Substitutions in a nanobody modelled against CueR

The starting design is a 118-residue nanobody that lies across a largely helical surface of CueR, a copper-responsive transcriptional regulator from Enterobacterales. Both chains are numbered sequentially, so the nanobody's positions follow no antibody numbering scheme.

Target sequence: MNISDVAKKTGLTSKAIRFYEEKGLVTPPLRSENGYRSYNQQHLDELTLLRQARQVGFNLEECRELIFLFNDPSPAQRRRETPDAGESRGN

Starting nanobody: EVQLVESGGGLVQPGGSLRLSCAASDYTLNFRPAGWYRQAPGKGREFVAAILKNGRTLYADSVKGRFTISRDNSKNTVYLQMNSLRAEDTAVYYCAALQSQEGLKKYWGQGTQVTVSS

Modelled complex:
Amino acid sequence: MNISDVAKKTGLTSKAIRFYEEKGLVTPPLRSENGYRSYNQQHLDELTLLRQARQVGFNLEECRELIFLFNDPSPAQRRRETPDAGESRGN
Amino acid sequence: EVQLVESGGGLVQPGGSLRLSCAASDYTLNFRPAGWYRQAPGKGREFVAAILKNGRTLYADSVKGRFTISRDNSKNTVYLQMNSLRAEDTAVYYCAALQSQEGLKKYWGQGTQVTVSS
Repeated sequence: MNISDVAKKTGLTSKAIRFYEEKGLVTPPLRSENGYRSYNQQHLDELTLLRQARQVGFNLEECRELIFLFNDPSPAQRRRETPDAGESRGN
Repeated sequence: EVQLVESGGGLVQPGGSLRLSCAASDYTLNFRPAGWYRQAPGKGREFVAAILKNGRTLYADSVKGRFTISRDNSKNTVYLQMNSLRAEDTAVYYCAALQSQEGLKKYWGQGTQVTVSS
């Protein structure tokens, strides 16, 4: 999903999305082989929450706490937490 | 280890109400943000509601006016009152909370199922 698609889905401008990335408020997007920003569902969730918070007047530090509260890797992407032989596999 | 435990889920008819509770086993939530998110089968996680340390609240547009988040600091418990439930509210509901005694640390629970039959 490119930045234009994310902007449509979140109701943010592309400029706002880049600003929030620059401020470290959201997980940085991956880069495609041609260098374009690539966003996944986690990025979409973070940016949507950020848009909602900013609309009601949350300041950037309040937004940072809120994003951290919500920001968690998807269970399908989470690696298993124990590294021994039976627990080194990702989850 | 500290865990959050959600309760109050169940089966309810459209238009009904449920009250979800989230309690930390050994920690207080009254000084840190807490919130709820939900996940329906085959869907990504969806933010539902949050209450910040200062008591300010935020709701997803899809639940605003129907759901109310609150916190009882004396019981170390966060609540989600869900009214006017709809079939699209069917999901597993998870709570999350932050504790900062030794740096910022996030906790979340196993989830509680809410099913709204149509």

All structures and binding effects described here are computational predictions, and none has been measured.

In the binder's CDR2, Leu52, Arg56 and Leu58 gather around target Phe58, while Asn54 and Arg56 make polar contacts with target Glu62. CDR1 places Pro33 against target Glu65, and CDR3 covers target Phe68 and Leu69. From the framework, Tyr37, Arg45 and Phe47 meet target Phe70, and Asp61 forms a salt bridge with target Arg51. Each round alters the reference, meaning the best design so far, and its substitutions are carried forward only if the prediction improves.

1. In comparison to the reference, the binder carrying Lys105Tyr shows essentially no change in predicted affinity. The CDR3 lysine has no persistent partner, whereas the tyrosine rests against target Gln77. That contact apparently adds little, and the starting design remains the reference.

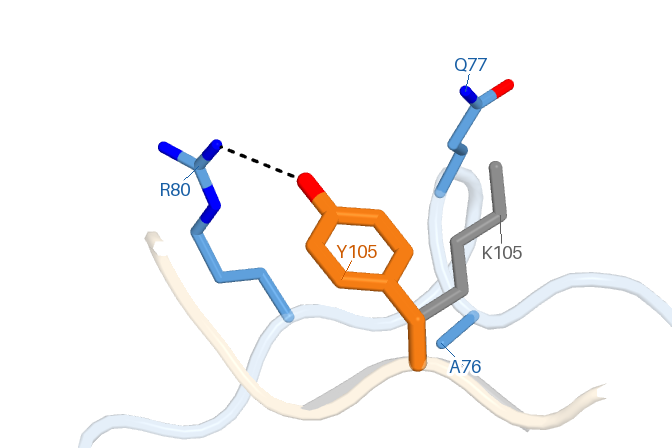
Lys105Tyr near target Ala76, Gln77 and Arg80, with the old side chain gray, the new one orange and target residues blue. Throughout, dashed lines are the polar contacts of just the one model drawn; the text counts only contacts that most of the models share.

2. With Ala50Met and Lys106Thr present, the binder's hold is predicted to loosen. In the reference, Ala50 of CDR2 grazes target Leu66 and Leu69, and Lys106 of CDR3 lies against that same Leu69. The variant cannot be placed reliably, so its contacts are unknown. Methionine may crowd a tight space, but the two effects cannot be separated.

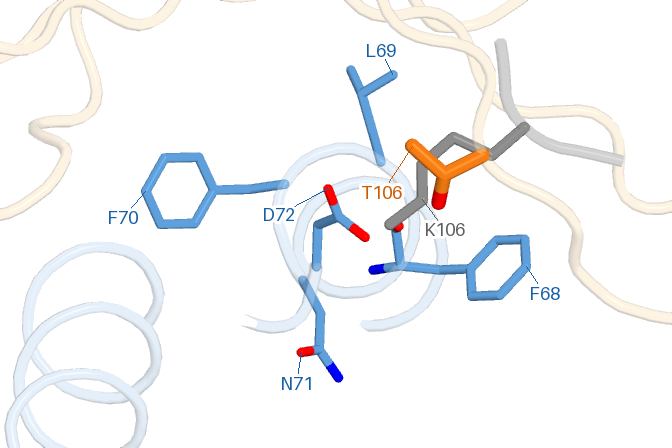
Lys106Thr beside target Phe68, Leu69 and Asp72.

3. Engineered into the reference, Leu58Asn greatly weakens predicted binding. This CDR2 leucine sits among target Gln52, Ala53, Val56 and Phe58, and with asparagine there the complex has no dependable arrangement. The likely problem is that a polar amide gives up water on entering this mostly nonpolar pocket and finds little to hydrogen-bond with in return.

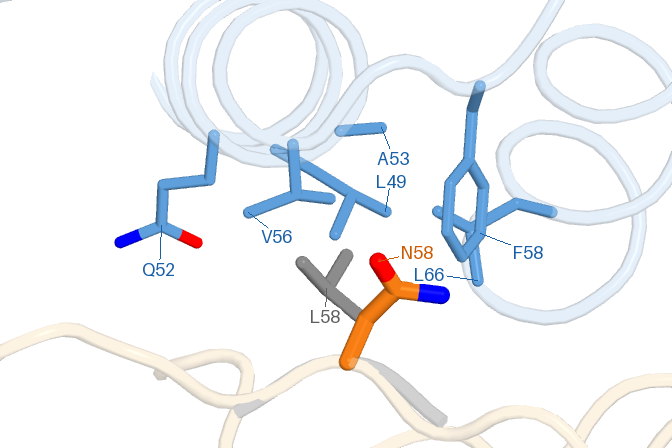
Leu58Asn among target Gln52, Ala53, Val56 and Phe58.

4. The binder carrying Lys53Arg and Arg56Val, both in CDR2, shows lower predicted affinity than the reference. Neither side chain at 53 engages the target steadily. Arg56, however, makes a salt bridge with target Glu62 and a hydrogen bond to the backbone of target Val56, while leaning on target Phe58. Valine keeps only the Phe58 contact, and the binder's Asn54 also loses its bond to Glu62. These losses point toward position 56, without isolating it.

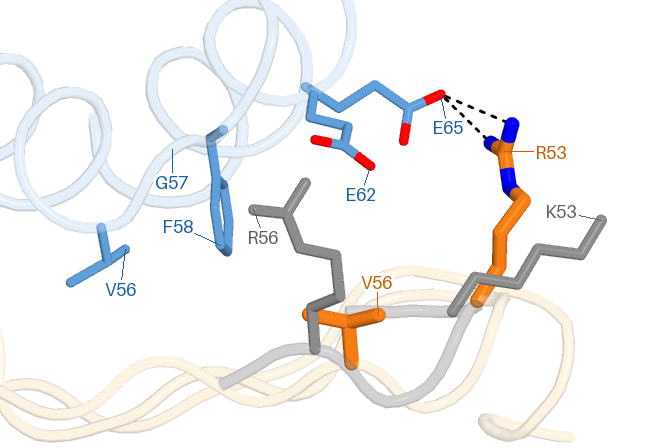
Arg56Val and Lys53Arg near target Val56, Phe58 and Glu62.

5. When Gly35Thr and Ala97Glu are present, the modelled grip slackens. Threonine in CDR1 presses against target Leu69, which glycine only brushes, while position 97 in CDR3 stays marginal to that leucine. The binder shifts, bringing its Trp108 onto target Pro73 but taking its Tyr37 off target Phe70. Added bulk at 35 or a charge near the hydrophobic patch could be responsible.

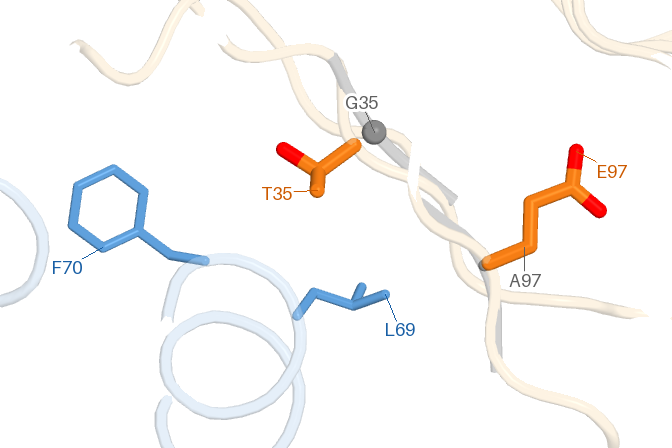
Gly35Thr and Ala97Glu beside target Leu69 and Phe70.

6. Introduced together, Leu58Val and Lys105Tyr tighten predicted binding, and this variant becomes the reference. Valine retains the leucine's contacts with target Gln52, Ala53, Val56 and Phe58, and the binder resettles so that its Asp61 lies against Gln52 and gains a backbone hydrogen bond to it. Tyr105 has no steady partner here and was neutral alone, so valine is the likelier cause. It stays hydrophobic, unlike asparagine, and its shorter reach may let the framework approach more closely.

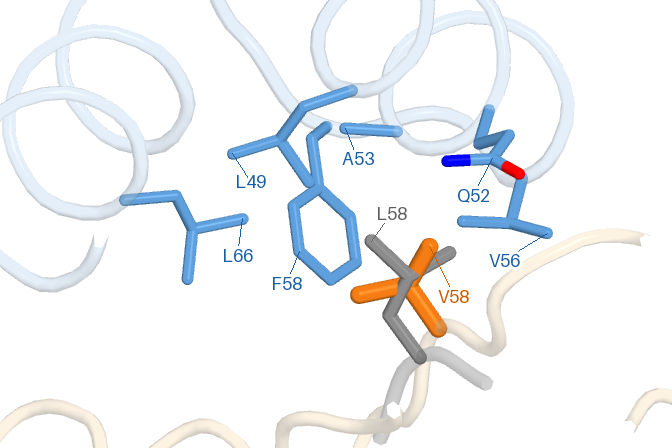
Leu58Val among target Gln52, Ala53, Val56 and Phe58.

7. Compared with the new reference, the binder carrying Gly35Met and Ala50Ile shows a loss of predicted affinity. Methionine turns glancing contacts with target Leu69 and Phe70 into firm ones, while position 50 trades target Phe70 for Leu66. As the binder moves, its Arg45 settles against target Phe70 and its Phe47 against target Gln52, but its Leu52 leaves target Glu62. Filling these small positions may displace neighbours that already fit.

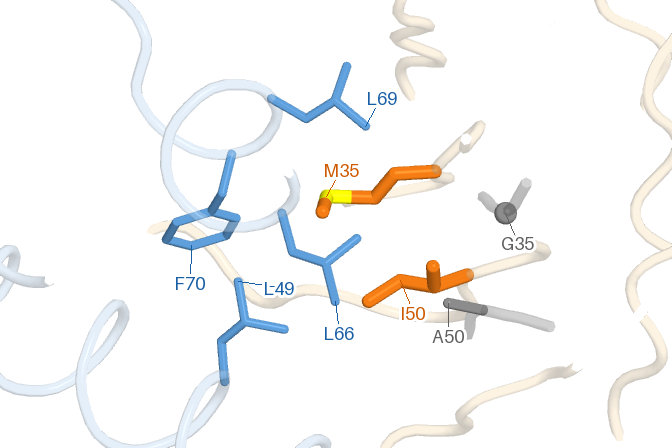
Gly35Met and Ala50Ile near target Leu66, Leu69 and Phe70.

8. With Asn54Gly and Lys106Ser in place, the hold is expected to weaken. Asn54 only skims target Glu62 by now, and glycine loses even that. Lys106 lies along target Phe68 and Leu69, hydrogen-bonds to the Phe68 backbone and forms a salt bridge with target Asp72; serine offers just a bond to the Asp72 backbone. The binder shifts and its Lys53 pairs with target Glu65. Either the lost lysine contacts or a more flexible CDR2 could explain the decline.

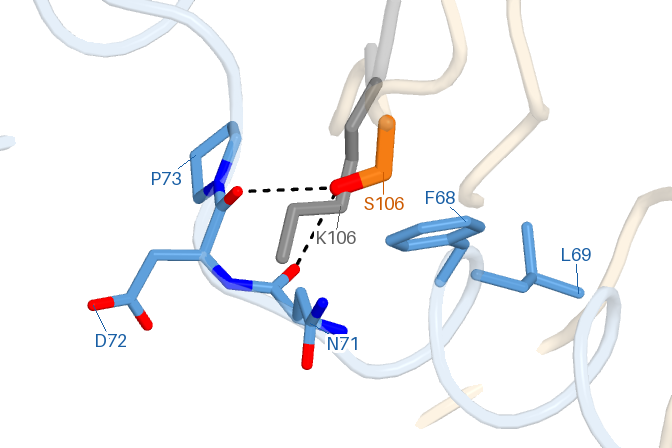
Lys106Ser beside target Phe68, Leu69 and Asp72.

9. Built into CDR3, Ala97Ile and Leu98Tyr loosen predicted binding. Isoleucine makes no more of target Leu69 than alanine does, and tyrosine meets the same target residues as leucine: Glu65, Phe68 and Leu69. The extra volume thus finds no new partner, and it may be what moves the binder and lifts its Ala96 off target Leu69.

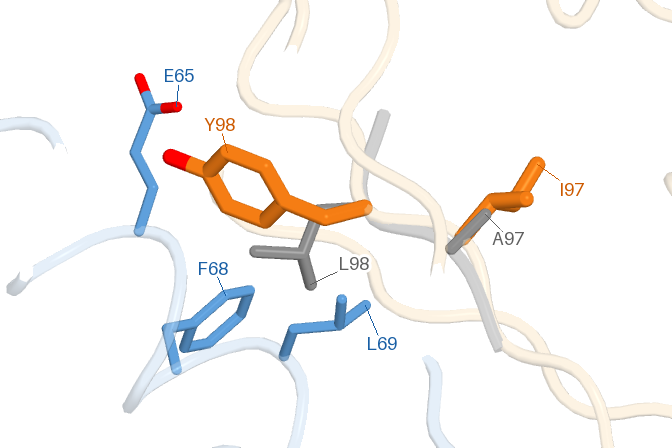
Leu98Tyr and Ala97Ile near target Glu65, Phe68 and Leu69.

10. Relative to the reference, the binder carrying Leu98Ser shows a gain in predicted affinity and takes its place. Serine still touches target Phe68 and Leu69 but gives up the contact with target Glu65. The binder adjusts, laying its Lys53 against Glu65 and its Arg56 against target Glu62. Taken with the tyrosine variant, this suggests that a small side chain at 98 lets the loops seat better.

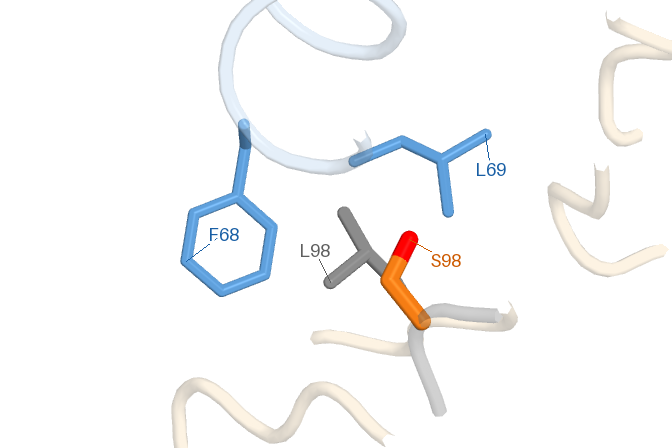
Leu98Ser beside target Phe68 and Leu69.

11. Provided Arg32Asn and Pro33Leu are present in CDR1, the hold is predicted to tighten, giving a new reference. Asn32 just reaches target Glu65, where arginine had no steady contact. Proline touches only Glu65, but leucine extends to target Leu66 and Leu69 as well. In the shifted complex, the binder's Ser98 replaces its Lys53 against Glu65 and hydrogen-bonds to it. The binder's Asn54 loses a bond to target Glu62, and its Arg56 exchanges a backbone bond to target Gly57 for side-on contact. The new leucine-to-leucine packing is a plausible cause, although neither substitution is tested alone.

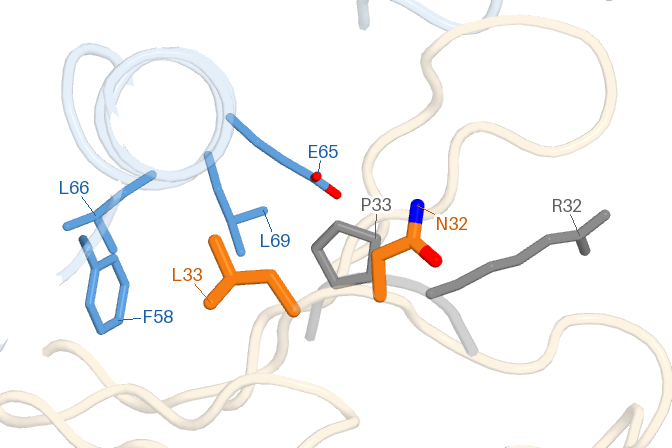
Pro33Leu and Arg32Asn near target Glu65, Leu66 and Leu69.

12. Engineered into this reference, Leu52Phe and Tyr105Asp sharply weaken predicted binding. Phenylalanine keeps the leucine's contacts with target Phe58 and Glu62 and spreads onto Glu65 and Leu66, but the binder's Ser98 loses Glu65 and its Arg56 leaves target Gly57. Aspartate meanwhile abandons target Arg80, against which Tyr105 has come to rest. The ring at 52 may intrude on the serine's hydrogen bond, though the change at 105 could also contribute.

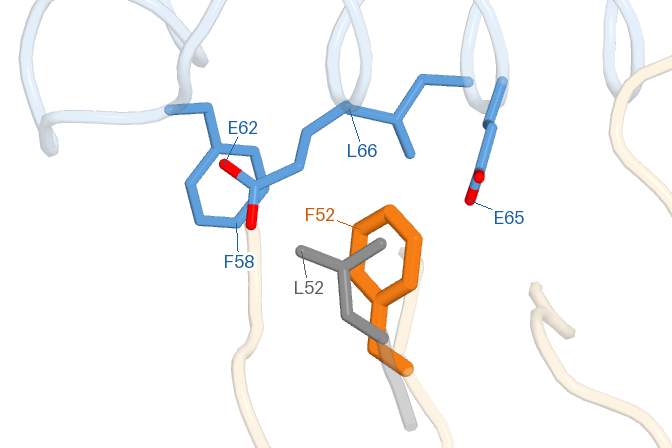
Leu52Phe among target Phe58, Glu62, Glu65 and Leu66.

13. The binder carrying Gln101Arg shows about the same predicted affinity as the reference, which stays. Neither side chain at this CDR3 position makes a lasting contact with the target, so the added charge presumably faces solvent.

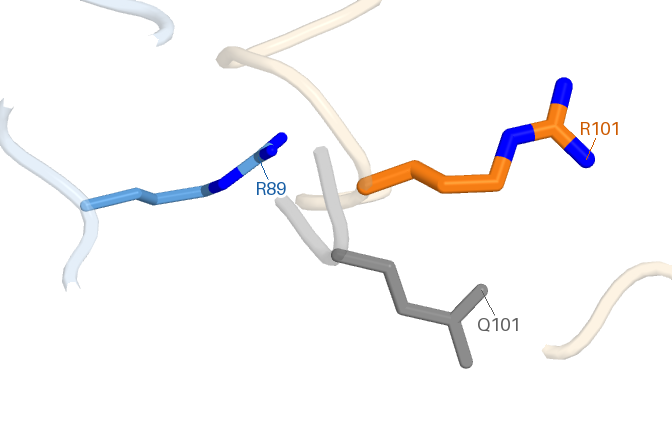
Gln101Arg with target Arg89.

14. With Leu33Tyr and Glu102Asp present, the modelled hold loosens severely. Tyrosine keeps target Glu65 and Leu66 but reaches Glu62 instead of Leu69, and Asp102 in CDR3, unlike the glutamate, comes just within reach of the similarly charged Glu65. The binder shifts, and its Ser98 loses the bond to Glu65. Its Arg56 gains a salt bridge with target Glu62 and moves its backbone bond from target Val56 to Gly57. The ring may fit poorly where leucine sat, and the salt bridge evidently does not compensate.

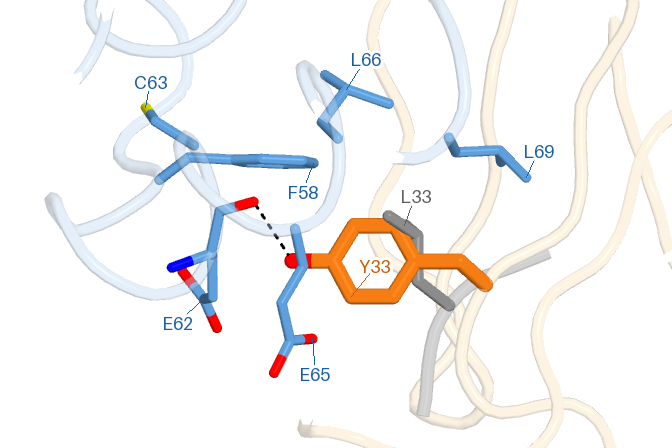
Leu33Tyr near target Glu62, Glu65, Leu66 and Leu69.

15. Introduced alone, Lys106Ser leaves predicted binding about the same and is not adopted. Serine only brushes target Phe68 and Leu69 and lacks the lysine's bond to the Phe68 backbone, so those contacts appear dispensable. This casts suspicion on Asn54Gly in round 8, but the lysine then also had a salt bridge to target Asp72, which this reference lacks.

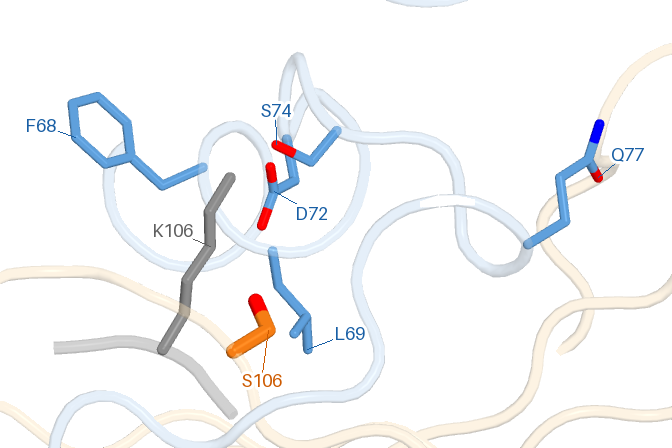
Lys106Ser near target Phe68, Leu69 and Asp72.

16. In comparison to the reference, the binder carrying Leu33Val and Leu52Val shows a large loss of predicted affinity. Val33 still meets target Glu65, Leu66 and Leu69, while Val52 keeps target Phe58 but loses Glu62. Farther off, the binder's Asp61 parts from target Gln52 and its Ser98 from target Leu69. Shortening both side chains may leave the central packing too loose, though the contacts only partly explain so large an effect.

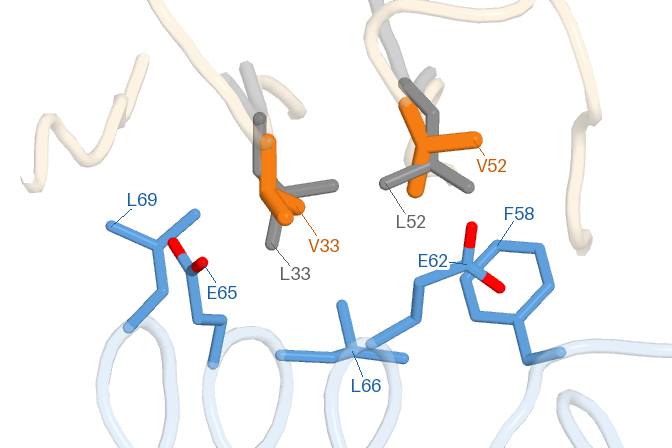
Leu33Val and Leu52Val near target Phe58, Glu62, Leu66 and Leu69.

17. When Leu33Phe and Arg56Ser are present, the hold is expected to weaken greatly. Phenylalanine retains target Leu66 and Leu69 but not Glu65. Serine stays against target Phe58 while losing target Gly57 and the bond to the target Val56 backbone. The binder moves, costing its Ala50 the contact with target Phe70 and its Asp61 the bond to target Gln52. An oversized ring, the missing arginine or both may unseat it.

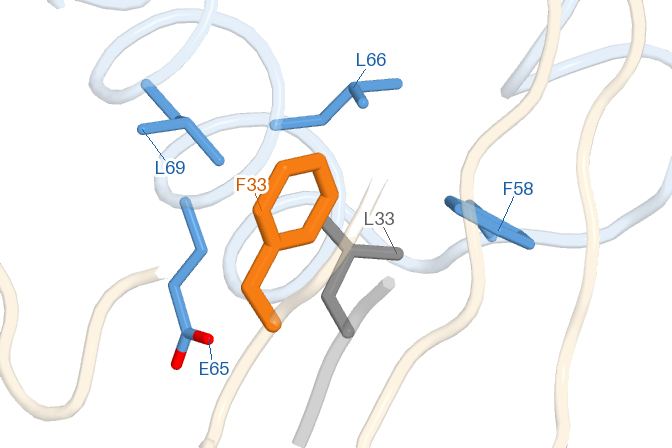
Leu33Phe near target Phe58, Glu65, Leu66 and Leu69.

18. Built into the reference, Arg56Val and Tyr105Gln loosen predicted binding. Valine lies against target Val56 and Phe58, but its side chain cannot supply the arginine's hydrogen bond. Glutamine leaves target Arg80 and only grazes target Phe68. The binder's Leu33 picks up target Phe58, while its Asp61 slips from target Gln52. Every replacement of Arg56 has lost that backbone bond and fared worse, although always in company with another substitution.

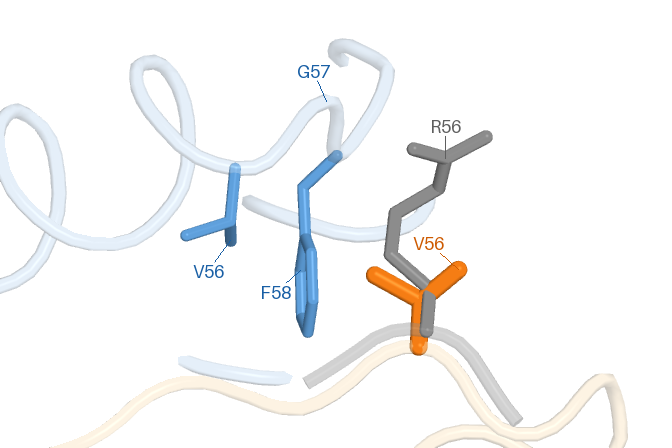
Arg56Val beside target Val56, Gly57 and Phe58.

19. The binder carrying Gly103Ala and Leu104Glu in CDR3 shows no real change in predicted affinity, so the reference stands. Position 103 stays clear of the target either way. Leu104 touches target Glu65 and Phe68; glutamate keeps the Phe68 contact but brings its charge close to Glu65. The expected repulsion has no apparent cost, perhaps because the site is open to water.

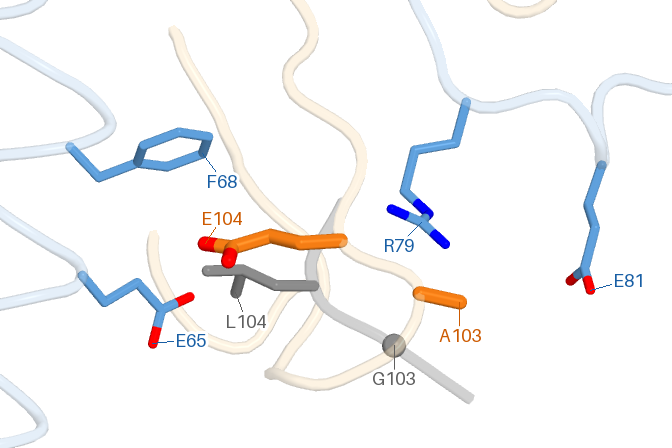
Leu104Glu and Gly103Ala near target Glu65, Phe68 and Arg79.

The best design overall is the one from round 11, which carries Arg32Asn, Pro33Leu, Leu58Val, Leu98Ser and Lys105Tyr. It is predicted to bind far better than the starting nanobody, and its interface is modelled with confidence.

Final nanobody: EVQLVESGGGLVQPGGSLRLSCAASDYTLNFNLAGWYRQAPGKGREFVAAILKNGRTVYADSVKGRFTISRDNSKNTVYLQMNSLRAEDTAVYYCAASQSQEGLYKYWGQGTQVTVSS

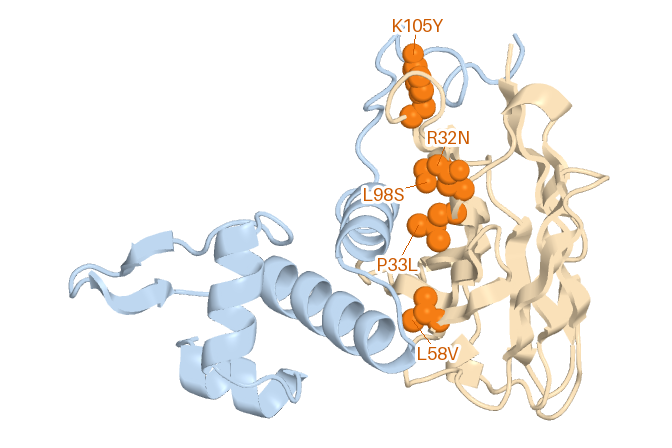
The final complex, with the target pale blue, the binder pale orange and side chains that differ from the start as orange spheres.

The predictions favor a binder that covers the target's Phe58, Leu66, Leu69 and Phe70 with closely sized hydrophobic side chains. The clearest preferences are for a compact nonpolar residue at binder position 58, where valine suits the pocket and asparagine is very costly, and for a small one at 98, where serine can hydrogen-bond to target Glu65. Paired substitutions suggest keeping leucine at binder positions 33 and 52, since variants with either rings or valine there fare much worse. They likewise favor Arg56, which reaches the backbone of target Val56, and small residues at binder positions 35, 50 and 97.

Around this core, the binder's Tyr37 and Phe47 cover target Phe70 and its Asp61 engages target Arg51 and Gln52, though none of these three is varied. Binder positions 101, 103, 104 and 106 tolerate the changes tried on the final design, and the value of Tyr105 remains uncertain. The things to avoid are a polar group in the pocket around binder position 58 and added bulk at the centre, which in these models tends to gain local contacts while disturbing others.